The binder covers a surface made of helices and loops on a bacterial TfoX/Sxy family protein. A helical face with exposed nonpolar side chains leads into a short loop, and beside it the last helix runs out into an acidic tail. The binder is a nanobody, a single antibody domain whose framework carries the loops CDR1, CDR2 and CDR3.

Target sequence: MKDGSLEDLPNIGHNLVRKLEDVGILKSEDLLQKGSRAAFMLIRSSDPGACIDMLYALEGAVRGIRWHGLGDEDKQSLRQFYQSIEKSDPDE

Starting nanobody: QVQLQESGGGLVQAGGSLRLSCVASGRISSGILMVWFRQAPGKERKFVAAIREELTYYAESVKGRFTISRDNAKNTVHLQMNSLKPEDTAVYYCHSTSFRTKKIYWGKGTQVTVSS

Folding the sequences together gives this model.
């Protein structure tokens, strides 16, 4: 199957596809190689309102699961990453 | 407030190199994501490269040819552009976004023109 489309991944709707494409993530393998954290940071460069739910969606997509299936330990790790962005801010 | 100023653009032949600089006027720690975008005539701005702490990120079209780096002492981010192609012709913008205020900071841009 030549199915490298982002839309085939769980949690990835049309709006998120557009945001990923804006930062050069065009196919599912590109997202898998970069990982959820890098993809999220890149999207934030164009979308300052990007929130923790988007990070969960991206991680679920990378793992091939719906994001509510992420375990507590994994969510805590993602939240720590999300909070690290808050500590270093140009408007601090 | 952060103010960003790019420099180092110019005209170069295909295969050549340029080094862009972005100087920030506000406090920019290594934990702040700094990004280069570019905009070709008649097109939307497109991501080129980003840096936060020790981590770097590149658009596939520039991977292997461009290198982003930072000089914390000078509050400056650089983009080393090698093996330039005509399709790299664009205005290059330095960019950062605040998580707290949702403000988006752009520099004025620096023109890069690559002739065949």
């Amino acid at each position: 199957m030549k199915d490298g489309s982002l839309e085939d991944l769980p949690n990835i709707g049309h709006n998120l596809v557009r945001k990923l494409e804006d930062v050069g993530i065009l196919k599912s393998e590109d997202l898998l190689q970069k990982g959820s954290r890098a993809a999220f940071m890149l999207i934030r460069s164009s979308d300052p309102g990007a929130c923790i739910d988007m990070l969960y969606a991206l991680e679920g997509a990378v793992r091939g699961i719906r994001w509510h299936g992420l375990g507590d330990e994994d969510k805590q790790s993602l939240r720590q990453f999300y909070q690290s962005i808050e500590k270093s801010d140009p408007d601090e | 407030q952060v103010q960003l100023q790019e420099s180092g653009g110019g005209l170069v032949q295909a295969g050549g190199s340029l080094r862009l600089s972005c100087v920030a006027s506000g406090r920019i720690s290594s934990g702040i994501l700094m990004v280069w975008f570019r905009q070709a005539p008649g097109k939307e701005r497109k991501f080129v490269a980003a840096i936060r702490e020790e981590l770097t990120y590149y658009a596939e079209s520039v991977k292997g040819r461009f290198t982003i780096s930072r000089d914390n002492a000078k509050n400056t981010v650089h983009l080393q552009m090698n093996s330039l192609k005509p399709e790299d012709t664009a205005v290059y913008y330095c960019h950062s976004t605040s998580f707290r205020t949702k403000k988006i900071y752009w520099g004025k841009g620096t023109q890069v023109t690559v002739s065949s």

Residues are numbered sequentially along each chain, without an antibody numbering scheme. All structures and binding outcomes here are computed predictions, and none is measured. Each round makes a substitution in the nanobody and compares the result with the parent, the best design up to that point.

## Round 1: Y105->R

The substitution Y105->R in CDR3 is predicted to be harmful. In the parent, the tyrosine lies against target D91 and hydrogen bonds to it. Arginine might seem a natural partner for an aspartate, but the variant cannot be placed reliably on the target, so there are no new contacts to read. Possibly the ring provides a firm surface that a flexible side chain cannot replace. Y105 stays.

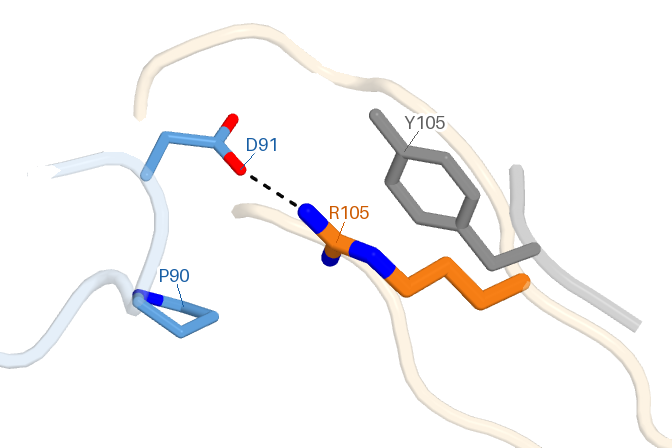
Y105->R beside target P90 and D91, with the old side chain in gray, the new one in orange and target residues in blue. Only one of the repeated predictions is pictured each time, with dashes for its possible hydrogen bonds; the description keeps to bonds found in a majority of the models.

## Round 2: A50->F

With A50->F in CDR2, predicted affinity is lower. The binder's alanine only grazes target L42, so a larger nonpolar group could in principle add contact. The phenylalanine variant, however, has no dependable modelled position. Binder F47 and Y57 already lie against that leucine, and a reasonable inference is that too little room remains for another ring. The alanine is kept.

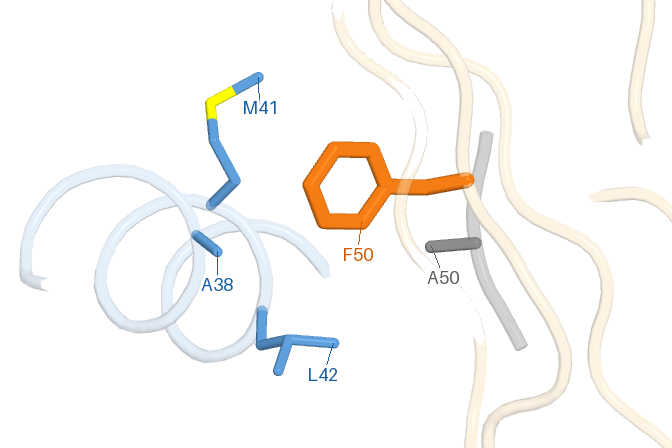
A50->F with target A38, M41 and L42.

## Round 3: R52->Y

R52->Y, also in CDR2, is predicted to diminish binding. The arginine rests on target M41 and hydrogen bonds to target S84. Tyrosine does both as well, and binder L33 even gains contact with target S45, so the contacts do not explain the loss. Arginine's flexibility, or its positive charge near the acidic end of the target, may matter. The parent is unchanged.

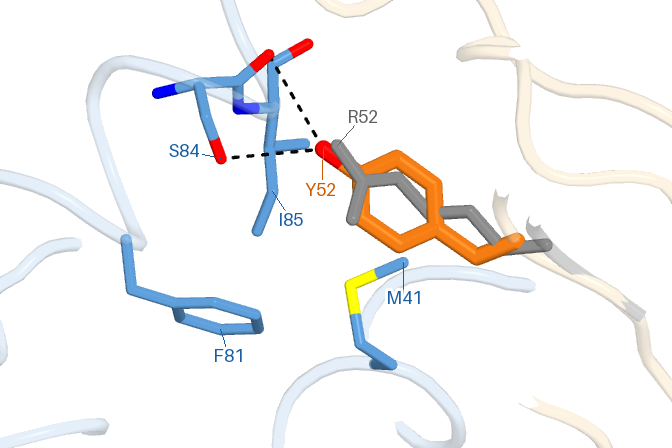
R52->Y with target M41, F81, S84 and I85.

## Round 4: F99->L

Predicted affinity falls with F99->L in CDR3. The parent's phenylalanine sits among target R44, Y82 and E86, while its backbone hydrogen bonds to target D89. With leucine, the arrangement of the complex becomes uncertain. Leucine is still hydrophobic, but it is smaller and lacks a flat face, which suggests that this site responds to size and shape as well as nonpolar character. F99 remains.

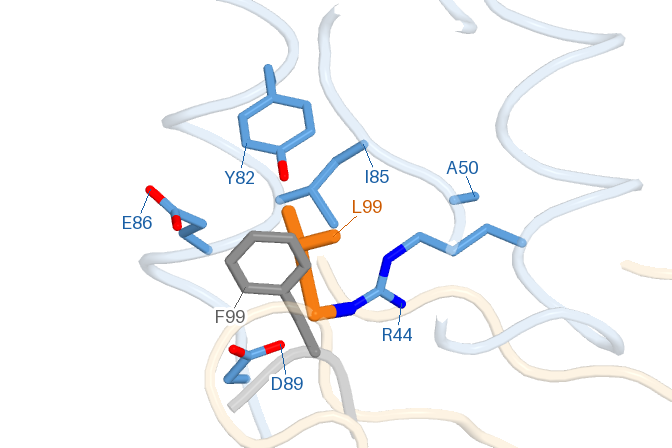
F99->L with target R44, A50, Y82, I85, E86 and D89.

## Round 5: L33->I

In CDR1, L33->I is predicted to be very harmful. Leucine contacts target M41 in the parent, whereas the isoleucine variant finds no trustworthy placement. The two residues are isomers, so the difference is one of shape. Isoleucine branches at the beta carbon, right next to the backbone, where it may crowd its neighbours or disturb the loop. A substitution that looks conservative can still have a large modelled effect, and this one is dropped.

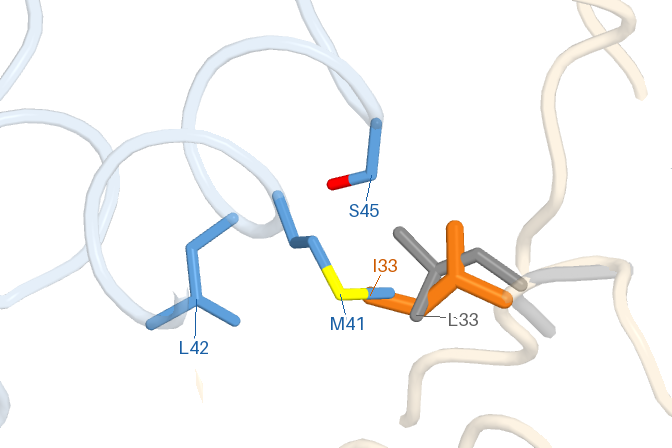
L33->I with target M41, L42 and S45.

## Round 6: H95->Q

H95->Q, at the base of CDR3, is predicted to boost binding greatly. Histidine lies against target S45 and hydrogen bonds to its backbone. Glutamine keeps the hydrogen bond with less of the surrounding contact. Elsewhere, binder F99 gains contact with target M41, while binder V2 loses target P90 and binder I32 loses target S88 and P90.

The contacts alone hardly account for so large a gain. One reading is that a flexible amide satisfies the same backbone group as the rigid ring while letting CDR3 settle better against the helix. The Q95 design becomes the parent.

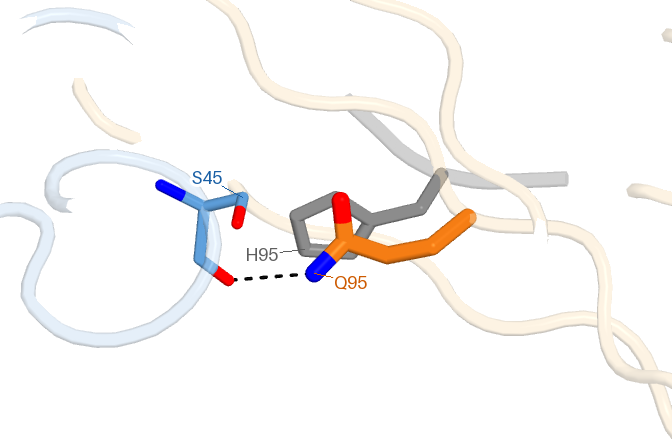
H95->Q with target S45.

## Round 7: S98->R

Predicted affinity is higher with S98->R in CDR3. In the current parent, the serine only brushes target D89. Arginine is long enough to lie along both D89 and P90 of the target tail. Other contacts form too: binder I32 with target P90, binder L33 with target M41, and binder F99 with target E86. Binder K102 also moves out of close range of the similarly charged target R44.

A positive side chain plausibly suits this acidic tail, although the modelled interaction is close contact without a salt bridge. R98 joins Q95 in the parent.

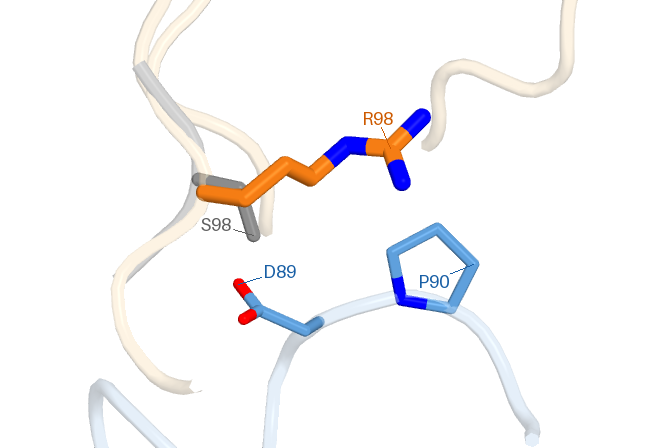
S98->R with target D89 and P90.

## Round 8: T97->I

The CDR3 substitution T97->I is predicted to be harmful. Threonine and isoleucine both rest against target S45, so the contacts offer no clear cause. Isoleucine trades the hydroxyl for extra nonpolar bulk, which may be a poor match beside a serine and its exposed backbone. In the starting design, T97 does hydrogen bond to that backbone. The threonine is retained.

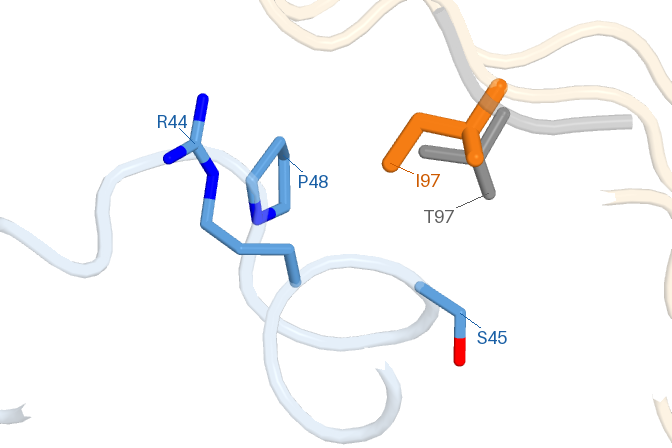
T97->I with target R44, S45 and P48.

## Round 9: Y57->R

Y57->R in CDR2 is predicted to diminish binding sharply. The tyrosine spreads across target K34, A38, M41 and L42, a largely nonpolar strip of helix. No reliable complex emerges for the arginine variant. It probably covers this strip less well than an aromatic ring, and it would bring positive charge toward target K34. The parent keeps Y57.

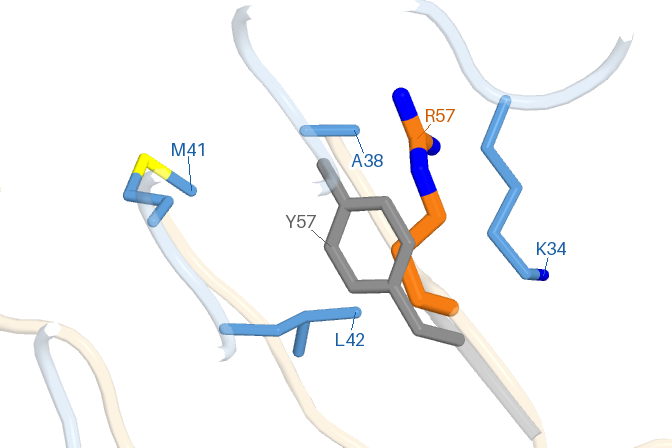
Y57->R with target K34, A38, M41 and L42.

## Round 10: G31->L

With G31->L in CDR1, predicted affinity is much lower. Glycine makes only glancing contact with target S88, and leucine does no more. Binder T97 gains a hydrogen bond to the backbone of target S45, and binder I104 gains contact with target S46, neither of which explains a loss. Glycine permits backbone angles that other residues find costly, so the loop's conformation may depend on it. The substitution is not carried forward.

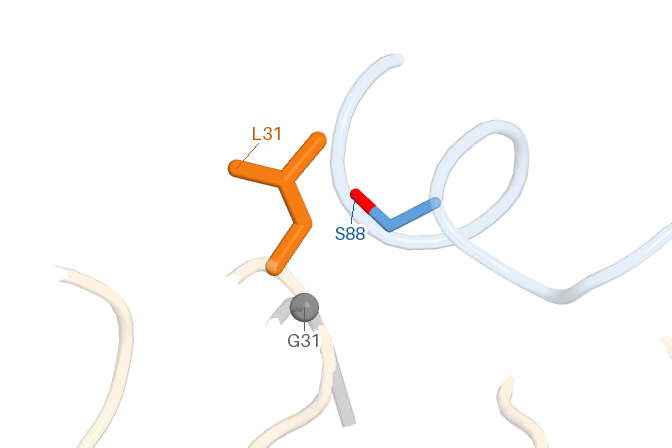
G31->L with target S88.

## Round 11: R98->G

A large drop in predicted affinity follows R98->G. The arginine's contact with target D89 and P90 shrinks to a faint touch, and binder R52 loses its hydrogen bond to target S88. The binder's N terminus now meets the tail, with Q1 hydrogen bonding through its backbone to target D91 and V2 touching target P90 and D91, but this does not compensate.

Both serine and glycine fare worse than arginine here, consistent with a need for reach, positive charge or both. Glycine may also loosen CDR3. R98 stays.

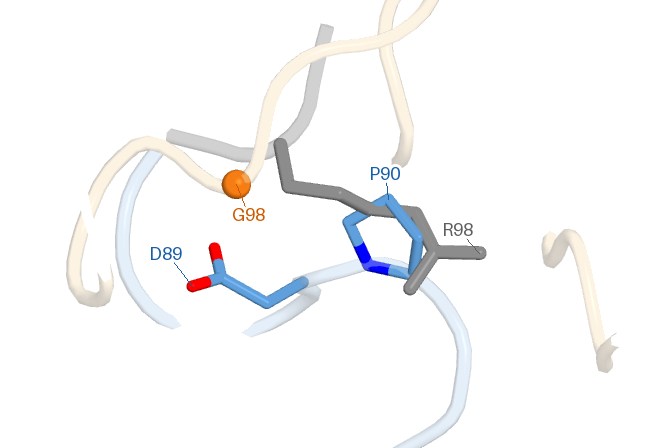
R98->G with target D89 and P90.

## Round 12: R52->P

R52->P is predicted to be severely harmful. In this parent, the arginine lies on target M41 and hydrogen bonds to target S88. The proline variant cannot be positioned with any certainty. Proline has no hydrogen bond donor, is too short to span the same distance, and may distort the CDR2 backbone. Together with round 3, this suggests that a long, flexible, positive side chain fits best, and R52 is kept.

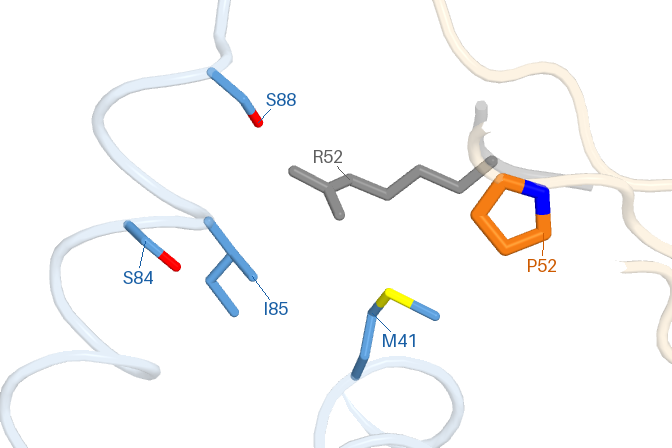
R52->P, with the variant superimposed on the parent's pose, and target M41, S84, I85 and S88.

## Round 13: L33->V

Predicted affinity is far lower with L33->V. Leucine touches target M41 and L42, while the shorter valine touches M41 and S45, and binder F99 loses its own contact with target M41. New hydrogen bonds link binder Q95 to target S46, binder T97 to the backbone of target S45, and binder R100 to the backbone of target D89, yet they do not offset the change.

Valine shares isoleucine's beta branch. Both results fit the idea that leucine, which branches farther out, has the shape this nonpolar patch needs. L33 remains in the parent.

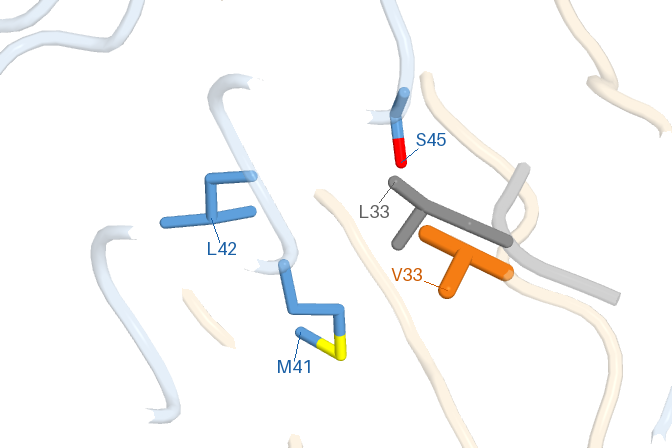
L33->V with target M41, L42 and S45.

## Round 14: F99->K

The substitution F99->K is predicted to diminish binding greatly. By now the phenylalanine nestles among target M41, R44, I85 and E86, with backbone hydrogen bonds to target R44 and D89. The lysine variant has no settled placement. Although it could in principle pair with target E86, lysine would put a charge into a partly nonpolar pocket next to target R44. Like leucine, it lacks the broad ring that appears to fill this site. F99 is kept again.

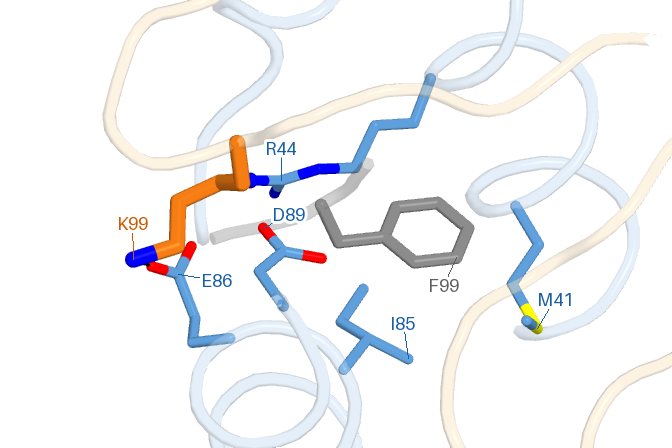
F99->K with target M41, R44, I85, E86 and D89.

## Round 15: K102->R

K102->R in CDR3 is predicted to be helpful. Lysine simply rests on target P48. Arginine hydrogen bonds to the backbone of target P48 and A50 and to target Y82, and it lies against target R44. Nearby, binder Q95 and I104 gain contact with target S45, and binder T97 with target R44.

The charge is unchanged, so the likely advantage is the guanidinium group, whose flat array of donors can serve several acceptors at once. This apparently outweighs the close approach to the positive target R44. R102 is carried into the parent.

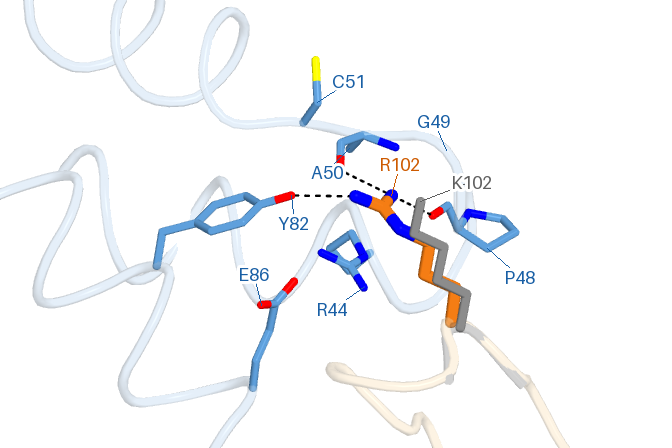
K102->R with target R44, P48, G49, A50, C51, Y82 and E86.

## Round 16: E53->R

In CDR2, E53->R is predicted to be harmless, with essentially no change in affinity. The glutamate has no persistent contact with the target, and arginine only skims target S88. Binder T97 loses its contact with target R44. Even a charge reversal seems to matter little at a position so loosely engaged. With no predicted gain, the parent keeps E53.

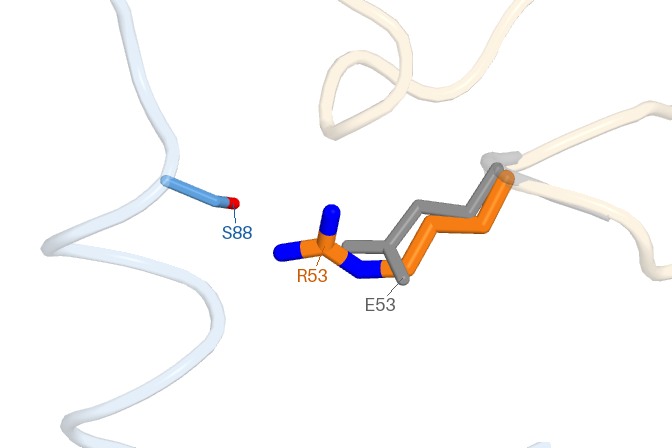
E53->R with target S88.

## The resulting design

The best design overall is the one from round 15, carrying H95->Q/S98->R/K102->R, all in CDR3. Its predicted affinity is much higher than that of the starting nanobody, and its interface is modelled with confidence.

Final nanobody: QVQLQESGGGLVQAGGSLRLSCVASGRISSGILMVWFRQAPGKERKFVAAIREELTYYAESVKGRFTISRDNAKNTVHLQMNSLKPEDTAVYYCQSTRFRTRKIYWGKGTQVTVSS

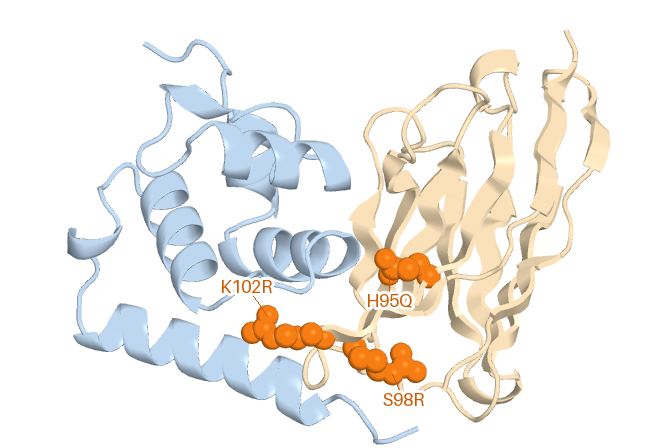
The whole final complex, with the target in pale blue, the binder in pale orange and the side chains that differ from the start as orange spheres.

## What the target wants from a binder

On the helical face around target A38, M41 and L42, the predictions favor closely fitted nonpolar contact, with leucine at binder position 33 and tyrosine at 57. Framework F47 also covers target V23 and L42, though it is not varied here. The pocket lined by target M41, R44, I85 and E86 favors the aromatic ring of binder F99.

Around target S45 and the following loop, the predictions favor polar side chains: glutamine at binder position 95, threonine at 97, and arginine at 102 to reach the loop backbone and target Y82. Toward the acidic tail, they favor arginine at binder position 98 along target D89, arginine at 52 between target M41 and S88, and, as tested in the starting design, tyrosine at 105.

The predictions disfavor beta branching at binder position 33, added bulk at 31, 50 or 97, tyrosine or proline at 52, and a very small residue at 98. They also disfavor exchanging the rings at 57, 99 or 105 for positive side chains. Despite the target's acidic tail, a new positive charge is predicted to help only where the side chain also fits against the surface.